Researcher: The target is an N-6 DNA methylase from Yersiniaceae, possibly a single domain of it.

Target sequence: MANHNNPHIAAFIALFNQTARYHHRYEVFRDFVQMAACAVHNQVVFSPPLEDEYLGLVKRYERDDVNRMGKLLGILRCGLGLQQSIYDDVLGRIFMSLELGDTHRGQFFTPFHISRMMAMLTVHDLESRLEQAPFLTVGEPACGSGGMVIAVAEQFSQAGYPPSHHLFASCVDIDPVASAMCFLQLALLQIPAEVITGNSLTAQYRRVLRTPAYYLHGWPARLESNEKSVVAY

Starting minibinder: SKIDLEKPKEILDEYLEDQKEKYGKHQAYKNQAKYLREKVEKVDPNKSNAEIAKELMEILHKGLSQFEKEMNQ

Modeller: Every structure and outcome here comes from computational prediction, with no binding measured.

Researcher: The first round makes I11→Q and Y15→T in the binder's first helix. What happens?

Modeller: Computed binding drops sharply. I11 rests against the target's H113 and M117, while Y15 covers P111, H113 and I114. Q11 hydrogen-bonds to H113 and reaches R116 and M120, but T15 keeps only I114. Losing aromatic and hydrophobic coverage probably outweighs the additions, though neither substitution is tested alone.

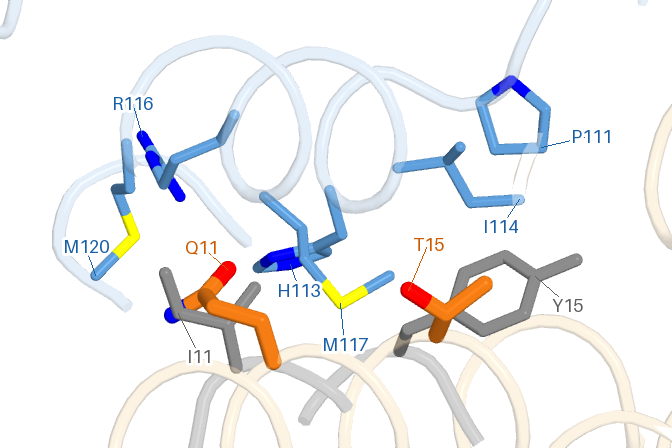
I11→Q and Y15→T near target P111, H113, I114 and M117, with old side chains gray, new ones orange and target residues blue. The close-ups each come from a single predicted structure, whose polar contacts are dashed; some don't hold up in repeat predictions, and the text doesn't count them.

Researcher: What about E68→F, in the binder's third helix?

Modeller: It is a poorer predicted binder than the starting design, which remains the reference. E68 lies against the target's F108, and phenylalanine touches both F108 and P111. That looks like a reasonable hydrophobic match, so the contacts don't explain the decline.

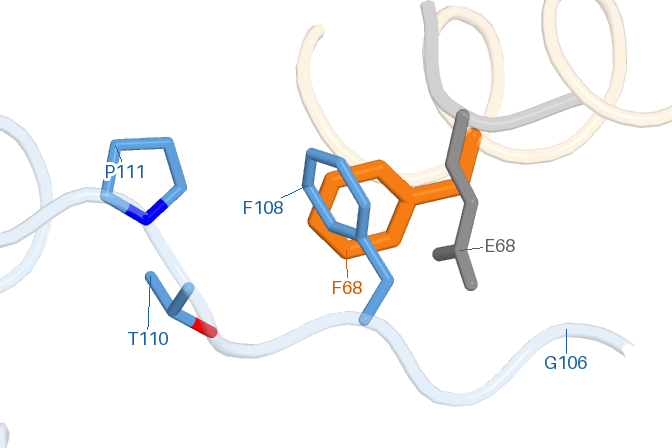
E68→F beside target F108 and P111.

Researcher: And L12→A in the first helix, with A53→M in the third?

Modeller: Predicted binding is much weaker. L12 sits against the target's M117, which alanine hardly reaches. M53 makes fuller contact with target L121 than A53 does. Shortening the leucine may leave a hydrophobic gap, but the two effects can't be separated.

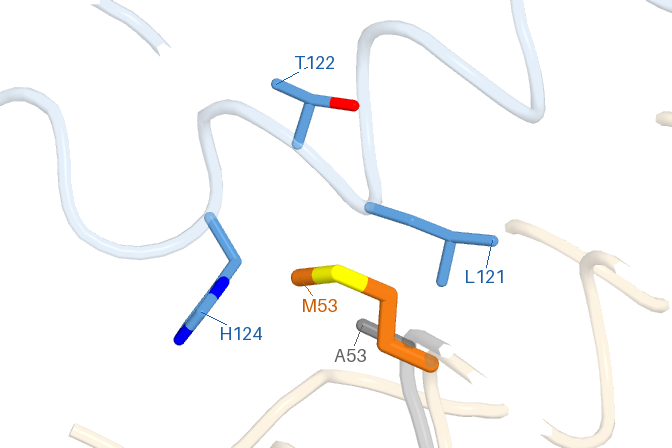
A53→M near target L121, T122 and H124.

Researcher: Next comes D18→E in the first helix, with A53→K.

Modeller: Computed binding rises substantially, making this the new reference. D18 only grazes the target's A2, N3 and H113, and E18 similarly brushes H4, R93 and H113. K53 lies along target L121 and hydrogen-bonds to the backbone of A232. Lysine's greasy stem and polar tip suit that arrangement, although the gain belongs to the pair.

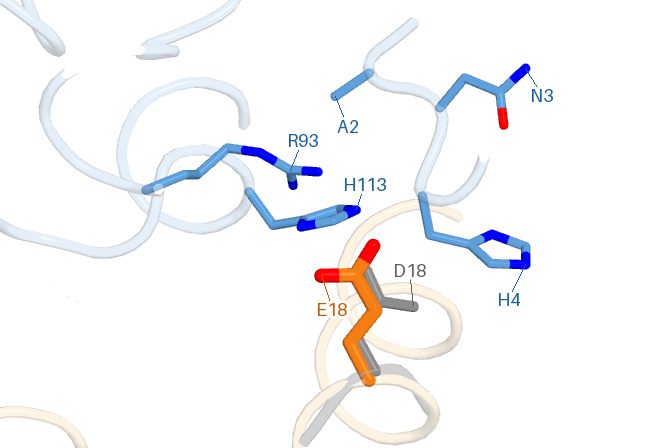
D18→E near target A2, H4, R93 and H113.

Researcher: How do L60→F and E68→V fare, both in the third helix?

Modeller: They give a far poorer predicted binder. L60 nestles against the target's I114, M117 and M118. Phenylalanine loses M118, and V68 gives up F108. Elsewhere, binder L12, N49 and M57 lose contact with M117, H124 and L121, respectively. The rigid ring may disturb how the helices sit, though the valine could contribute too.

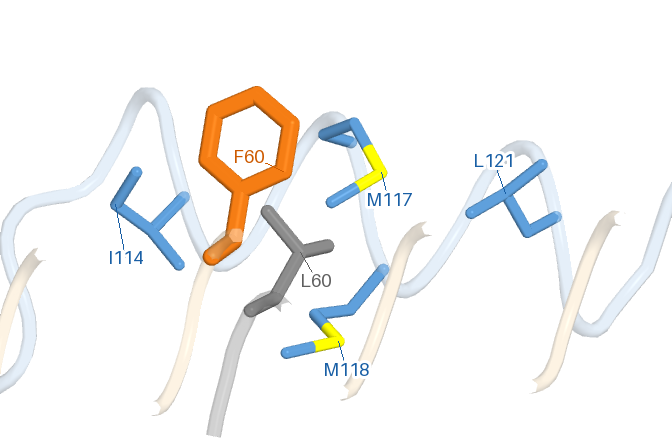
L60→F among target I114, M117, M118 and L121.

Researcher: What does P8→F do in the first helix?

Modeller: Predicted binding is stronger, and the reference now carries F8 alongside E18 and K53. Proline touches only the target's M120, whereas phenylalanine spans M117, M120 and L121. Flexible methionines mould well around aromatic rings, so fuller coverage is the likely reason. The gain comes despite K53 losing its hydrogen bond and binder K7 approaching the similarly charged target R116.

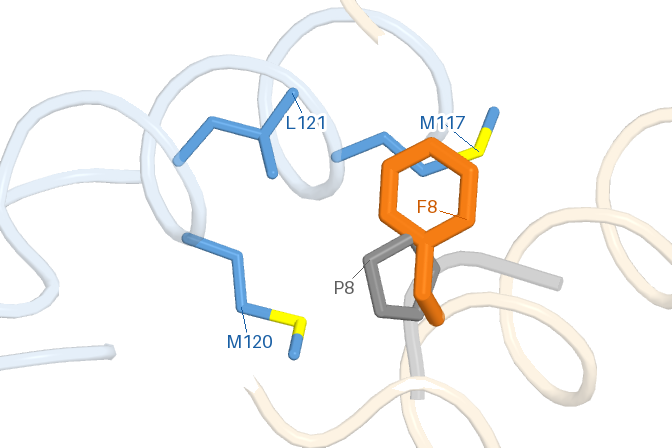
P8→F against target M117, M120 and L121.

Researcher: Then L64→M, in the third helix?

Modeller: Computed binding hardly moves. Leucine contacts the target's I114, and the longer methionine adds P111, while binder Y15 loses M117. Either hydrophobic side chain seems adequate, and the reference keeps leucine.

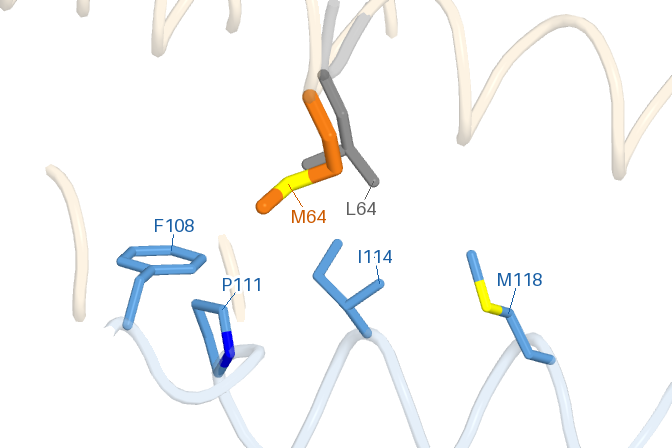
L64→M near target F108, P111 and I114.

Researcher: And I3→V, in the binder's N-terminal loop?

Modeller: Predicted binding is about the same. Isoleucine touches the target's L121 and H124, while the shorter valine retains just H124. Reaching L121 from here appears dispensable, but I3 stays.

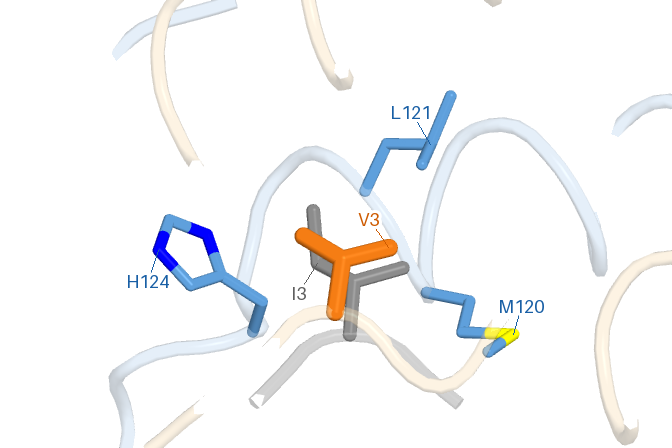
I3→V beside target L121 and H124.

Researcher: What happens with E68→L?

Modeller: There is no clear change in computed binding. In the current reference, E68 has no consistent target partner. Leucine reaches the target's F108, but binder L64 trades I114 for P111, and binder K22 nears the positive target R93. These shifts may cancel, and E68 remains.

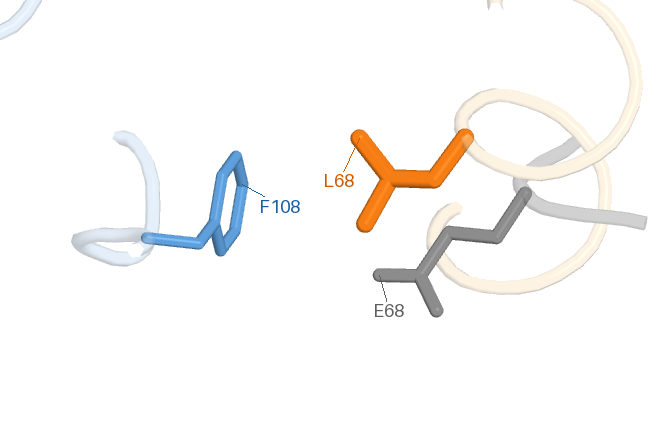
E68→L next to target F108.

Researcher: How about E18→Y, with N49→H in the third helix?

Modeller: Computed binding goes down. In this reference, E18 forms a salt bridge with the target's R93, hydrogen-bonds to H113 and touches H4. Tyrosine lies against P111 and H113 without those polar interactions. H49 contacts target H124 just as asparagine does, while binder S1 and I3 lose H124 and F8 loses M120. The missing charge or those wider losses could matter, and neither substitution is isolated.

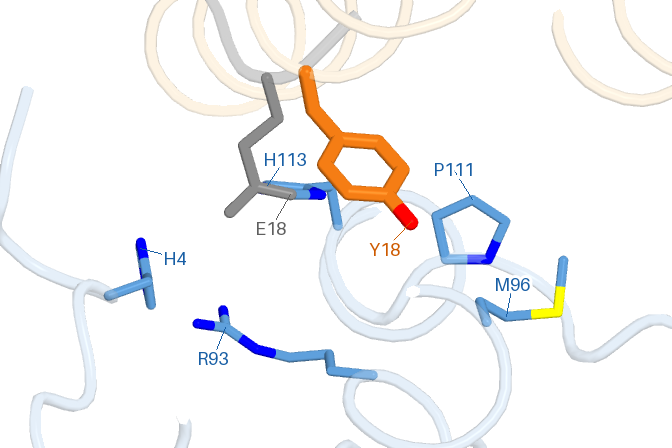
E18→Y near target H4, R93, P111 and H113.

Researcher: And F8→W with E14→M, both in the first helix?

Modeller: This is an equally good predicted binder, so the reference stands. Tryptophan covers the same target M117, M120 and L121, adding a hydrogen bond to M117's backbone. M14 keeps target H113 and gains H4, but gives up E14's salt bridge to R116. Binder K7 leaves R116 and hydrogen-bonds to target Q158. Gains and losses may offset each other.

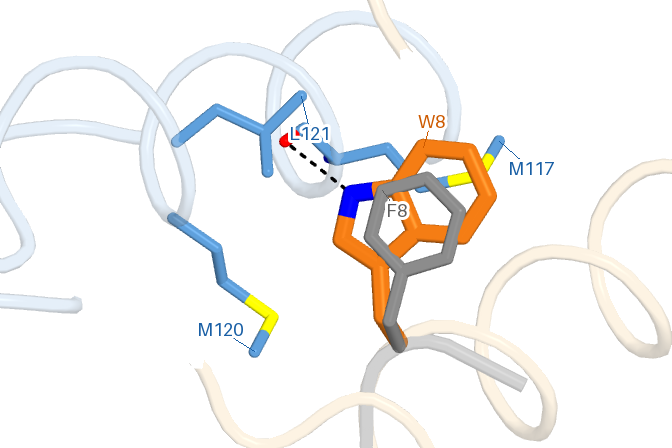
F8→W against target M117, M120 and L121.

Researcher: What does I3→L do?

Modeller: Predicted binding holds steady. Leucine touches the target's L121 and H124 just as isoleucine does, so branching seems unimportant here. I3 is retained.

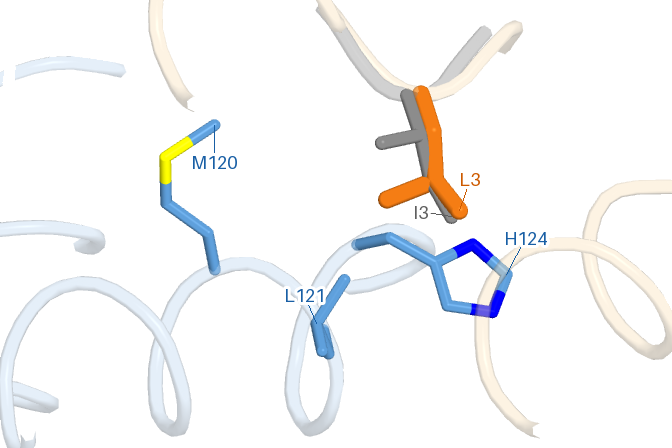
I3→L beside target L121 and H124.

Researcher: Suppose E18→D and K53→A restore the starting residues at those positions?

Modeller: Computed binding is essentially unchanged, and the reference keeps E18 and K53. The shorter D18 loses the salt bridge to target R93 and merely skims H113. A53 touches target L121 and H124, while binder L60 loses M118. The contacts don't explain why undoing a large gain costs so little. With F8 present, the pair appears to matter much less.

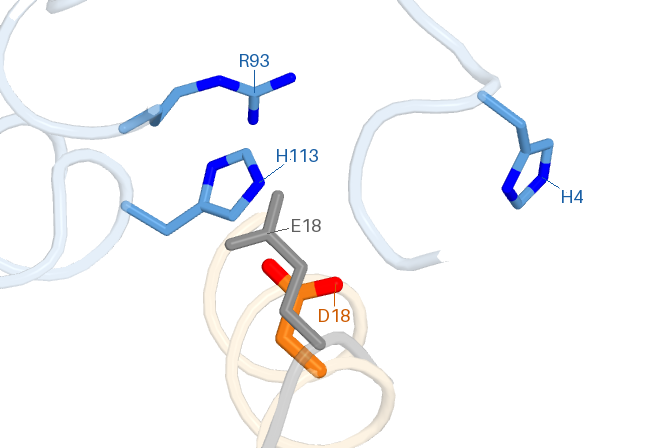
E18→D near target H4, R93 and H113.

Researcher: What about S1→G and D4→N in the N-terminal loop?

Modeller: They make no appreciable difference to predicted binding. S1 hydrogen-bonds to the backbone of target H124, and glycine bonds to that residue through its own backbone. D4 and N4 both only graze target M120. Neither side chain looks essential, and the reference is unaltered.

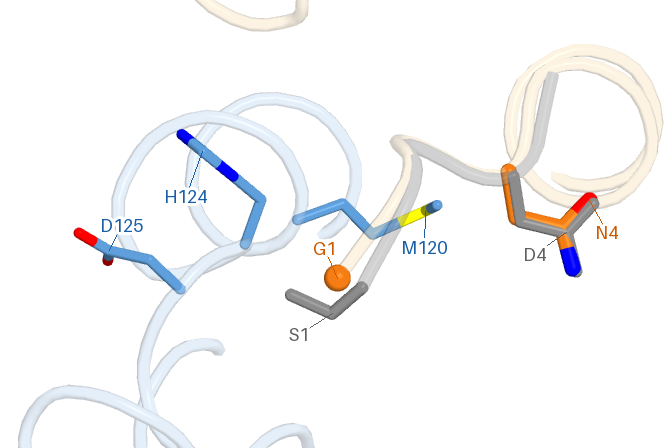
S1→G and D4→N near target M120, H124 and D125.

Researcher: And E68→Y?

Modeller: Computed binding stays level. Tyrosine meets the target's F108, which glutamate doesn't reliably reach, while binder L64 again swaps I114 for P111. As with leucine, the added contact brings no net benefit, so E68 stays.

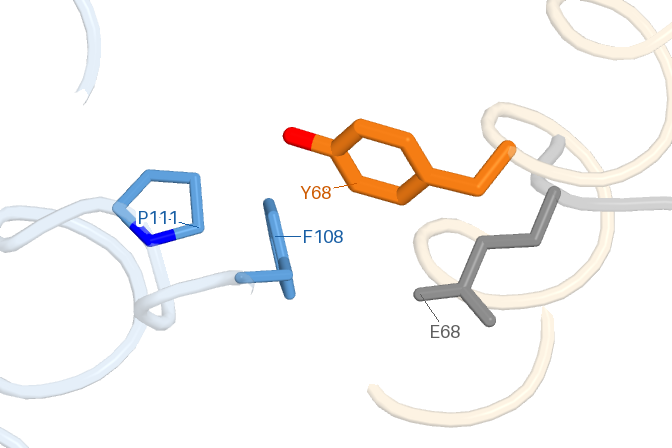
E68→Y beside target F108 and P111.

Researcher: Which design is best overall?

Modeller: The one carrying P8→F, D18→E and A53→K. It is a much better predicted binder than the start, with a confidently modelled interface.

Final sequence: SKIDLEKFKEILDEYLEEQKEKYGKHQAYKNQAKYLREKVEKVDPNKSNAEIKKELMEILHKGLSQFEKEMNQ

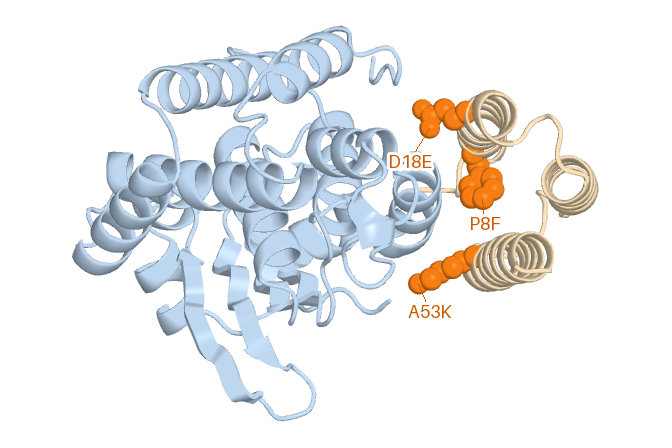
The final complex, with the target pale blue, the binder pale orange and side chains that differ from the start shown as orange spheres.

Researcher: What does this target want from a binder?

Modeller: The predictions favor hydrophobic coverage of the target's helical surface at I114, M117, M118, M120 and L121. An aromatic at binder position 8 has the clearest individual support. Binder I11, L12 and Y15 extend the coverage from the first helix, with Y15 reaching target P111 and H113. L56, M57, L60 and L64 supply aliphatic packing from the third.

At the rim, binder E14 and E18 complement target R116 and R93, although designs lacking either salt bridge can hold their predicted binding. Position 3 accepts several aliphatic residues, and position 53 takes lysine or, in the F8 design with D18, alanine.

The predictions argue against smaller or more polar residues at 11, 12 and 15, phenylalanine at 60 and tyrosine at 18, though all that evidence comes from paired substitutions. Hydrophobic residues at 68 aimed at target F108 bring no computed gain, and phenylalanine there is unfavorable in the starting design.